# Designing a nanobody against a RelE/StbE family toxin

The target was a type II toxin-antitoxin system mRNA interferase toxin of the RelE/StbE family, from Bdellovibrionales.

Target sequence: MTQIRNTKKCKKRFKKDIERGLFSREDLIVLKLWAKEMEEFGPKYIEDSYEWRDHALERQWQGYRASCFSTSGRIIYKIIDEKTVEICEVERITPDHDYKK

Starting nanobody, numbered sequentially along the chain: QVQLVESGGGLVQAGGSLTLSCVASGRTFLILAMGWFRQAPGKEREFVAAIIILLDSTNYADSVKGRFTISRDDAKNTVYLQMNSLKPEETAVYYCAASDSVDSPTSPERYGYWGQGTQVTVSS

Co-folded model of the target and the binder:
Amino acid sequence: MTQIRNTKKCKKRFKKDIERGLFSREDLIVLKLWAKEMEEFGPKYIEDSYEWRDHALERQWQGYRASCFSTSGRIIYKIIDEKTVEICEVERITPDHDYKK
Amino acid sequence: QVQLVESGGGLVQAGGSLTLSCVASGRTFLILAMGWFRQAPGKEREFVAAIIILLDSTNYADSVKGRFTISRDDAKNTVYLQMNSLKPEETAVYYCAASDSVDSPTSPERYGYWGQGTQVTVSS
């Protein structure tokens, strides 16, 4: 069982992007599905699921992974092992490929 | 198709506390927001509290801020309304509602799915 935690920066930015209309209703539904699968089945399941095209990131994002919730949309996270609980810490949910902002 | 079933209503003394639950079933993947509304006899439904699922962003009617708390348990497809320091004027049927939109969560017309309601009676 994996617990999802969003960083404060992620929550603030995600809310702002929603208010700006940058996510479709379909994007939000797919993100909700991703969260349910991560919590229920864990990060290995997400990594092994072809649909998510989940992959490790490099350089400035070393240690993070990305899952694809749409053609351009990415959810960027890392797994933290806190003794008896795995934590999926979500750092960024972006509607486009631009991670550098 | 989403079905909502409220529970936890009942009789409580003024100043008391009560927790309402709303269990969603069916095509729950469509739900992006959930809310609580209430209706006293002869009055229109009024907004009480709402939560946007992905953000855990909450909204409250001014009359309940600081006393009521909305929360959710995704594993159980359940939303809760914790009601503290209840007043007699809060006697009403409380309805759970769900929406496939994140817009205007305080507006009842934005909610496409409704429960049958649970009676809350606050005695003085």
């Amino acid at each position: 069982m994996t617990q999802i935690r969003n960083t404060k920066k992620c929550k603030k930015r995600f809310k702002k992007d929603i208010e700006r209309g940058l996510f479709s209703r379909e994007d939000l539904i797919v993100l909700k599905l991703w969260a349910k699968e991560m919590e229920e089945f864990g990060p290995k399941y997400i990594e092994d699921s072809y649909e998510w095209r989940d992959h490790a990131l490099e350089r400035q994002w070393q240690g993070y992974r990305a899952s694809c919730f749409s053609t351009s949309g990415r959810i960027i996270y890392k797994i933290i092992d806190e003794k008896t609980v795995e934590i999926c810490e979500v750092e960024r949910i972006t509607p486009d490929h631009d991670y550098k902002k | 198709q989403v079905q909502l079933v409220e529970s936890g209503g009942g009789l409580v003394q003024a100043g008391g506390s009560l927790t309402l639950s709303c269990v969603a079933s069916g095509r729950t993947f469509l739900i992006l927001a959930m809310g609580w509304f209430r209706q006293a006899p002869g009055k229109e439904r009024e907004f009480v509290a709402a939560i946007i699922i992905l953000l855990d962003s909450t909204n409250y009617a001014d009359s309940v801020k600081g006393r009521f708390t909305i929360s959710r348990d995704d594993a159980k497809n359940t939303v809760y309304l914790q009601m503290n320091s209840l007043k007699p004027e809060e006697t009403a049927v409380y309805y759970c509602a769900a929406s496939d939109s994140v817009d205007s969560p305080t507006s009842p017309e934005r909610y496409g799915y409704w429960g049958q309601g649970t009676q809350v009676t606050v005695s003085s």

All structures and binding effects here are computed predictions, not measurements.

## The three loops and the target's helices

D100P replaced a CDR3 aspartate that formed a salt bridge with target R25. For this binder, the swap was predicted to hinder binding. No reliable pose emerged, perhaps because proline both removes the charge and constrains the backbone.

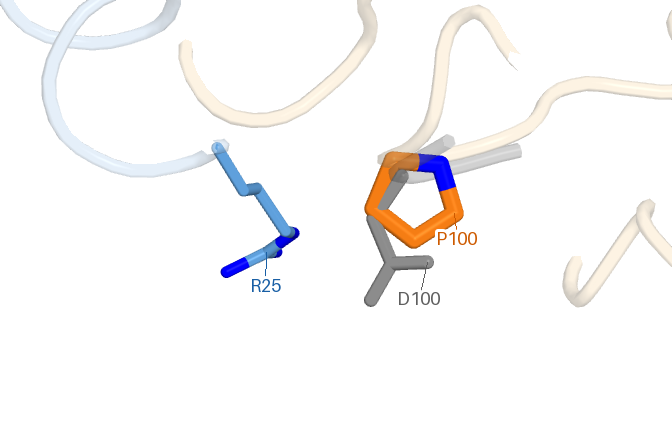
D100P beside target R25, with the old side chain gray, the new one orange and target residues blue, as in all close-ups. Each close-up shows one of several predicted models, with close polar atoms joined by dashes; the discussion ignores those that don't recur across predictions.

In F29S+I53R+L54I, binder F29 had grazed target I29 and K32, binder I53 had grazed K32, and binder L54 had rested against target F14, L28, L31 and K32. Our calculations indicated that the combination disfavored complex formation. The pose became uncertain. Arginine near a lysine could be repulsive, but no swap could be singled out.

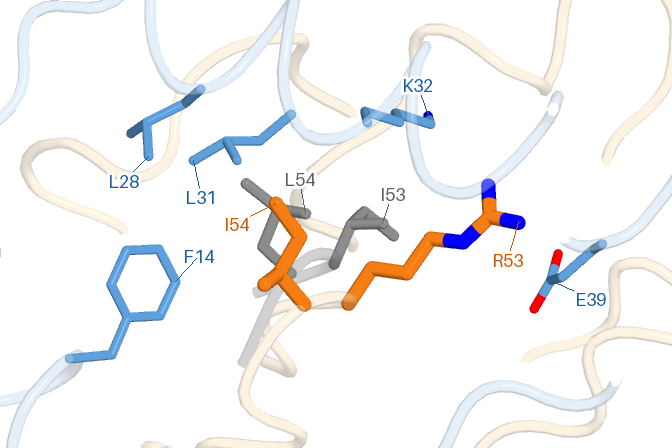
L54I and I53R with target F14, L28, L31, K32 and E39.

L32W enlarged a CDR1 leucine that lay against target L28. As far as predicted binding went, it was detrimental. The complex could not be modeled with confidence, possibly because tryptophan was too bulky.

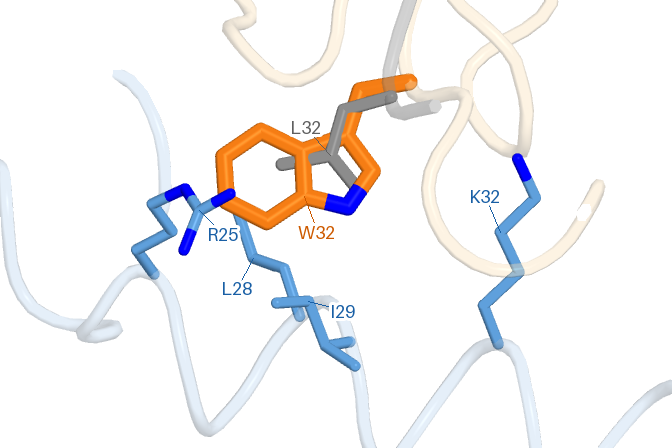
L32W with target R25, L28, I29 and K32.

I31W+L55Y+V102M touched all three loops. Binder I31 had made a backbone hydrogen bond to target K32, binder L55 had contacted target F14 and K15, and binder V102 had contacted target I18 and L28. The variant was predicted to perform worse than the working design, still the starting sequence. Without a dependable pose, the cause stayed unclear.

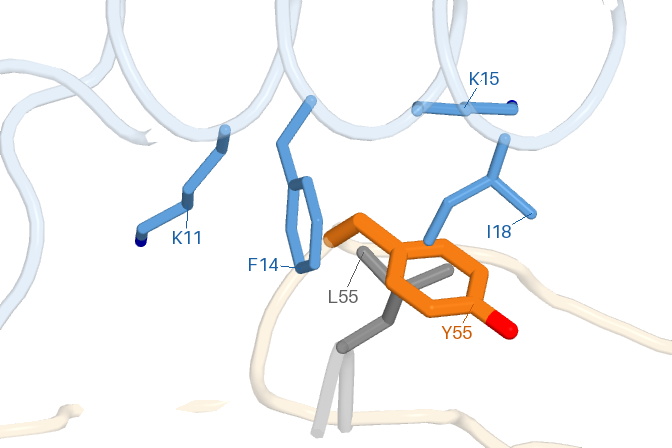
L55Y with target K11, F14, K15 and I18.

L55Y alone changed only the CDR2 leucine next to target F14 and K15. It was predicted to hinder binding. Again no clear pose formed, so tyrosine was unfavorable even by itself, through either its size or its hydroxyl, one might infer.

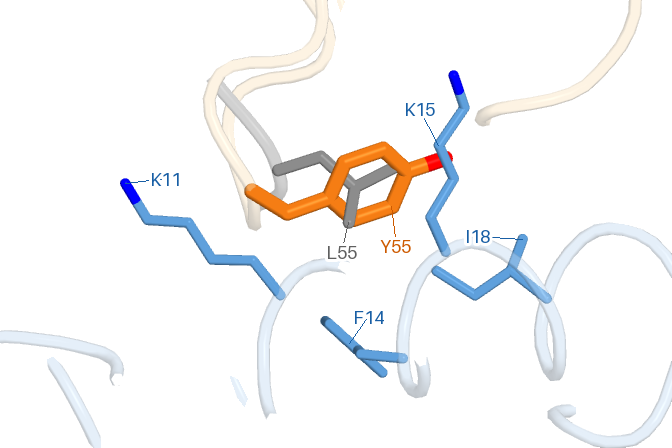
L55Y alone with target K11, F14, K15 and I18.

## CDR2 around target F14 and K15

L30A+L54V+L55F changed binder L30, which had no consistent target contact, along with L54 and L55, both of which bordered target F14. Our calculations indicated that it strongly favored complex formation, and it became the working design.

Binder F55 nestled among target I4, N6, F14, L31, W34, A35, I75 and I93, with a backbone hydrogen bond to N6. Binder V54 kept target L28, L31 and K32, while A30 stayed out of contact. Binder F29 now leaned on target I29 and made a backbone hydrogen bond to K32, and binder T58 made one to target K15. The phenyl ring seemed to fill a largely hydrophobic pocket between helix and strands, though this variant alone could not apportion credit.

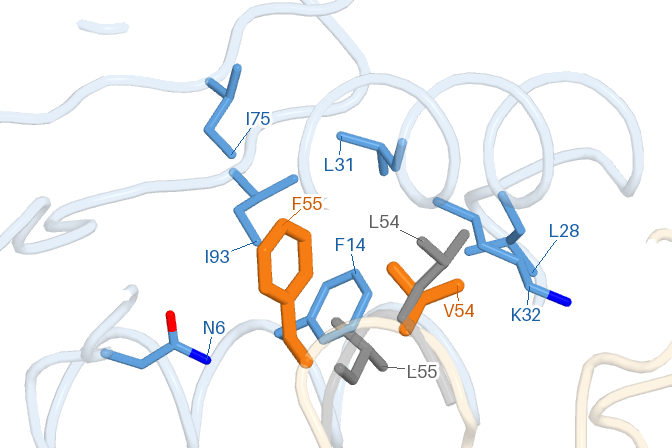
L55F and L54V, with the old binder laid onto the new pose, near target N6, F14, L28, L31, K32, I75 and I93.

F55L returned that pocket residue to leucine and kept the other two swaps. For predicted binding, it was detrimental. Leucine reached only target N6, F14 and I93 and lost the hydrogen bond. This isolated a contribution from phenylalanine, probably its fuller occupation of the pocket.

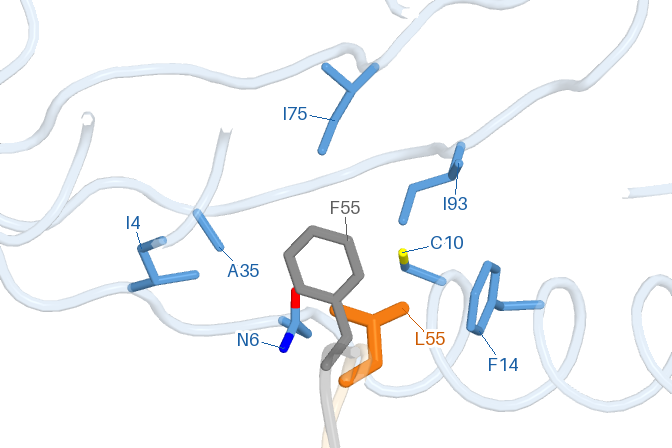
F55L with target I4, N6, C10, F14, A35, I75 and I93.

S57R replaced a CDR2 serine that only brushed target K15. The variant was predicted to perform far worse than the working design. It had no trustworthy pose, plausibly because it brought positive charge to a lysine-rich helix.

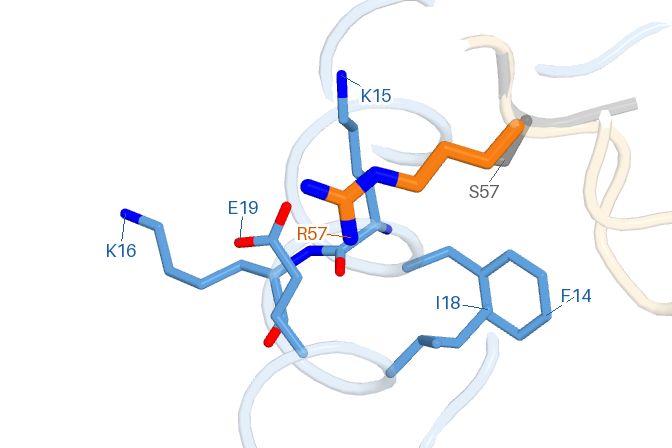
S57R, laid onto the earlier design's pose, with target F14, K15, K16, I18 and E19.

F55E put a carboxylate in place of the ring that sat among target I4, F14, I75 and I93. It was predicted to hinder binding severely. No convincing pose remained, consistent with the cost of shedding water from a charge to bury it among nonpolar side chains.

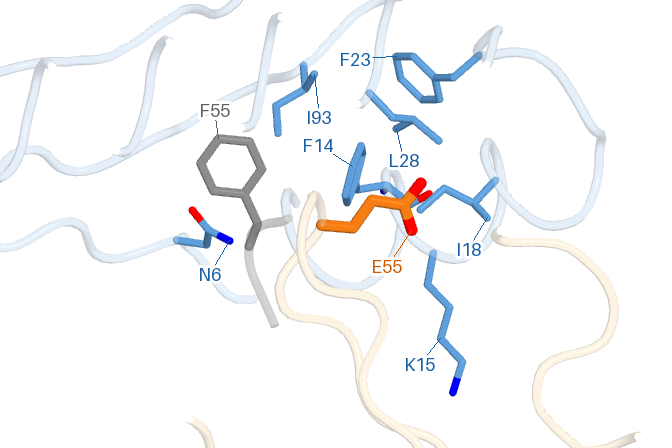
F55E, laid onto the earlier design's pose, with target N6, F14, K15, I18, F23, L28 and I93.

## CDR1 along target L28 to K32

I31L+L32I+S57A made modest changes to binder residues that had contacted target K32 (through the backbone), L28 and K15, respectively. Our calculations indicated that it disfavored complex formation. Those contacts survived, binder I32 added target I29, and binder I52 met target I18. Binder T28, however, lost its backbone hydrogen bond to target K32. A slight loop shift may have mattered, but the contacts gave no clear explanation.

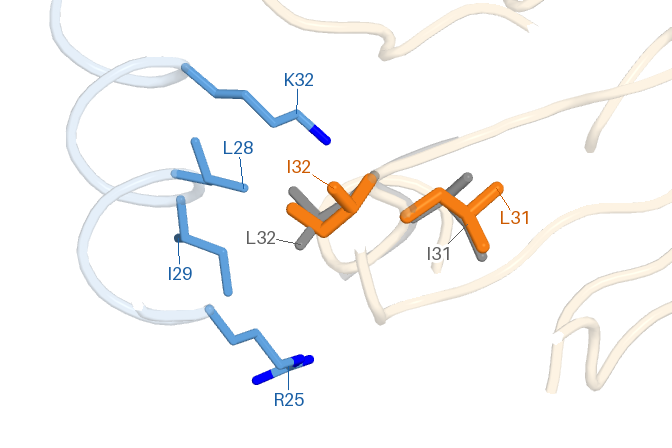
L32I and I31L with target R25, L28, I29 and K32.

F29H altered the binder residue that lay against target I29 and hydrogen-bonded to K32 through its backbone. In terms of predicted binding, it was highly detrimental. The pose was no longer well defined. A smaller, polar ring probably made a poor partner for isoleucine.

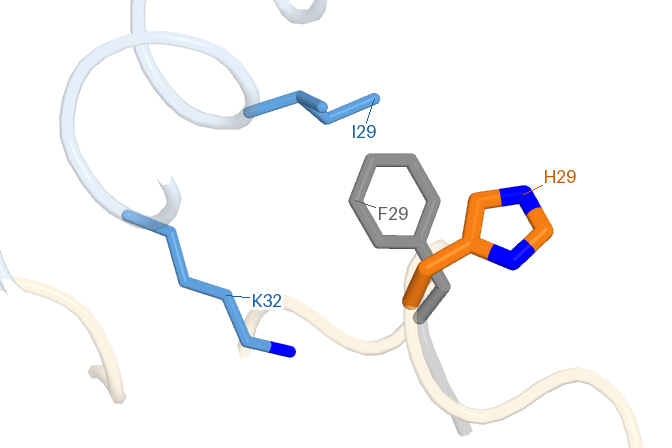
F29H with target I29 and K32.

L32N exchanged the binder leucine against target L28 for an amide of similar size. The variant was predicted to perform far worse than the working design. Asparagine still touched L28 and gained a hydrogen bond to target K32, and binder I52 met target I18. But binder T28 lost its bond to K32, and binder F55 lost target A35. The new hydrogen bond apparently could not repay the loss of a nonpolar side chain.

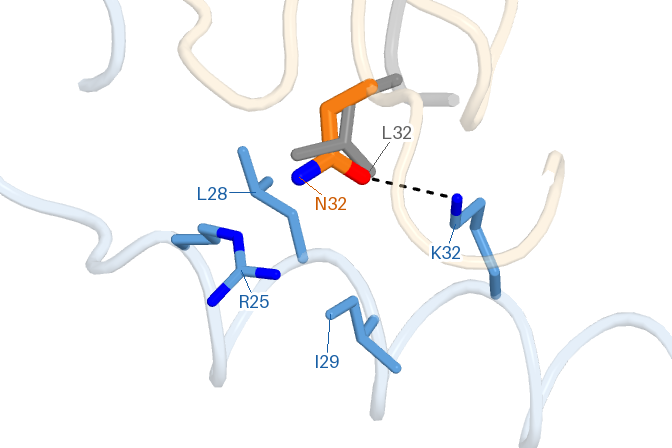
L32N with target R25, L28, I29 and K32.

## The pocket and its rim

F55Y+N59E+V102Q changed the binder's pocket phenylalanine, an asparagine that skimmed target K15, and the valine against target I18 and L28. It was predicted to hinder binding greatly, and no reliable pose emerged. Polar groups at two hydrophobic sites were a plausible cause, echoing L55Y, although the individual effects were not separated.

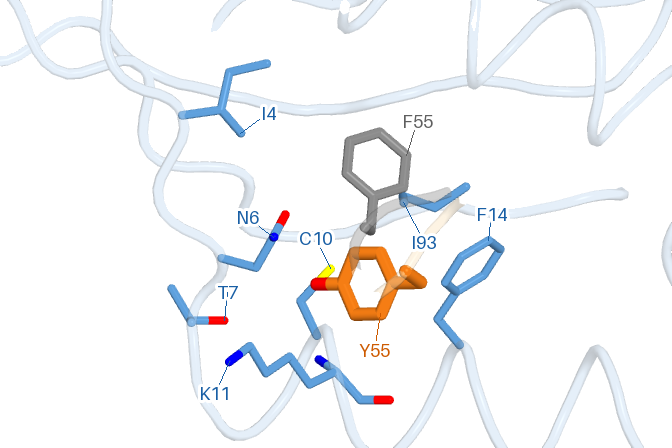
F55Y with target I4, N6, T7, C10, K11, F14 and I93.

S57I revisited the binder serine at the edge of target K15. Our calculations indicated that it strongly favored complex formation, and it joined the working design. Isoleucine settled against target K11, F14 and K15, and binder I52 contacted target I18. Binder F55 lost target L31, while binder D74 no longer sat near the like-charged target E39. Lysines have long hydrocarbon stems, which isoleucine could probably cover along with F14, more fully than serine or alanine and without arginine's charge.

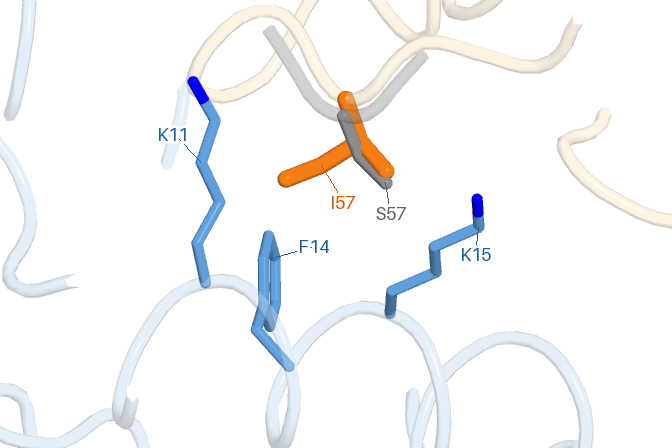
S57I with target K11, F14 and K15.

In I31K+I52L+V54F, binder I31 had made its backbone bond to target K32, binder I52 had touched target I18, and binder V54 had rested on target F14, L28 and L31. As far as predicted binding went, the combination was strongly detrimental, leaving no credible pose. Lysine near target K32 or crowding at binder position 54 could have been responsible, but neither was tested alone.

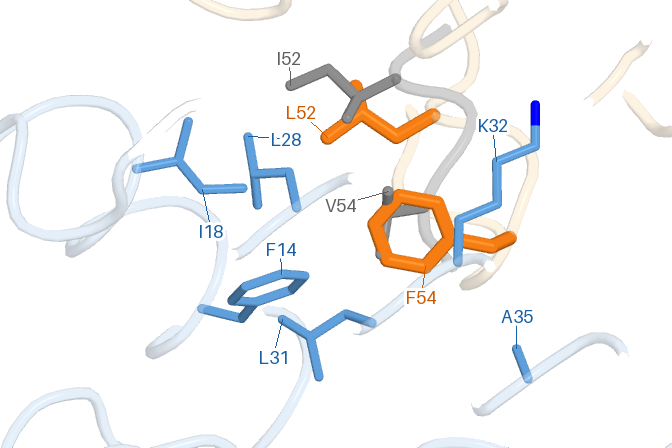
V54F and I52L with target F14, I18, L28, L31, K32 and A35.

I53T replaced a CDR2 isoleucine that by now lay against target K32. The variant was predicted to perform better than the working design, and the swap was kept. Threonine hydrogen-bonded to K32, likely offering the lysine a polar partner while preserving isoleucine's branched shape.

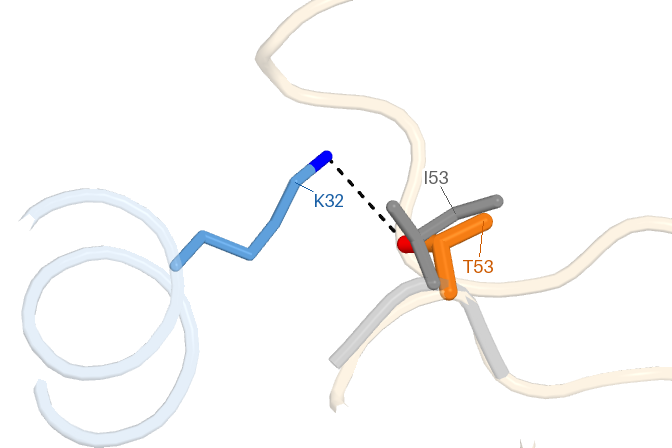
I53T with target K32.

## What this target wants from a binder

The best design carried L30A+I53T+L54V+L55F+S57I. It had a confidently modeled interface and was predicted to bind far better than the start.

Final nanobody: QVQLVESGGGLVQAGGSLTLSCVASGRTFAILAMGWFRQAPGKEREFVAAIITVFDITNYADSVKGRFTISRDDAKNTVYLQMNSLKPEETAVYYCAASDSVDSPTSPERYGYWGQGTQVTVSS

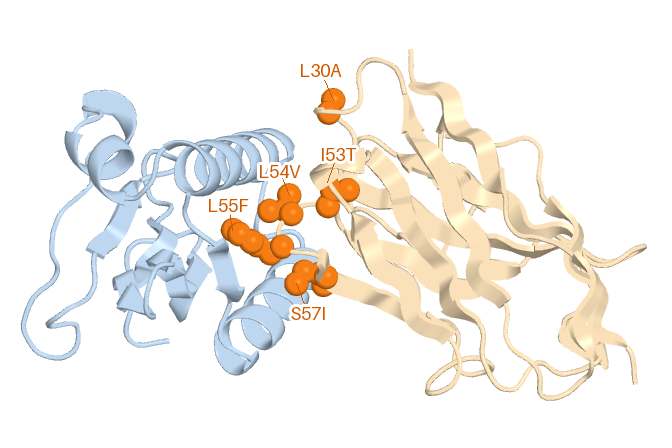
The whole final complex, target pale blue and binder pale orange, with side chains that differ from the start as orange spheres.

The predictions favored a hydrophobic center in CDR2. Binder position 55 did best with phenylalanine, which finally contacted target I4, N6, F14, A35, I75 and I93. Position 57 favored isoleucine across target K11, F14 and K15. Binder V54, I52 and V102 completed the nonpolar cover of target F14, I18 and L28, though none was tested singly. In CDR1, the models preferred binder F29, finally against target K32 and L33, and binder L32 against target R25, L28 and I29.

Around that center, the predictions favored threonine at binder position 53 for target K32 and aspartate at 100 for target R25. Backbone hydrogen bonds tied binder F29 and I31 to target K32, binder F55 to target K11, and binder T58 to target K15.

They disfavored polar, charged or smaller replacements at binder position 55, arginine at 57, histidine at 29, tryptophan or asparagine at 32, and proline at 100. An added hydrogen bond was predicted to help when it came from binder position 53, but not when it cost the leucine against target L28.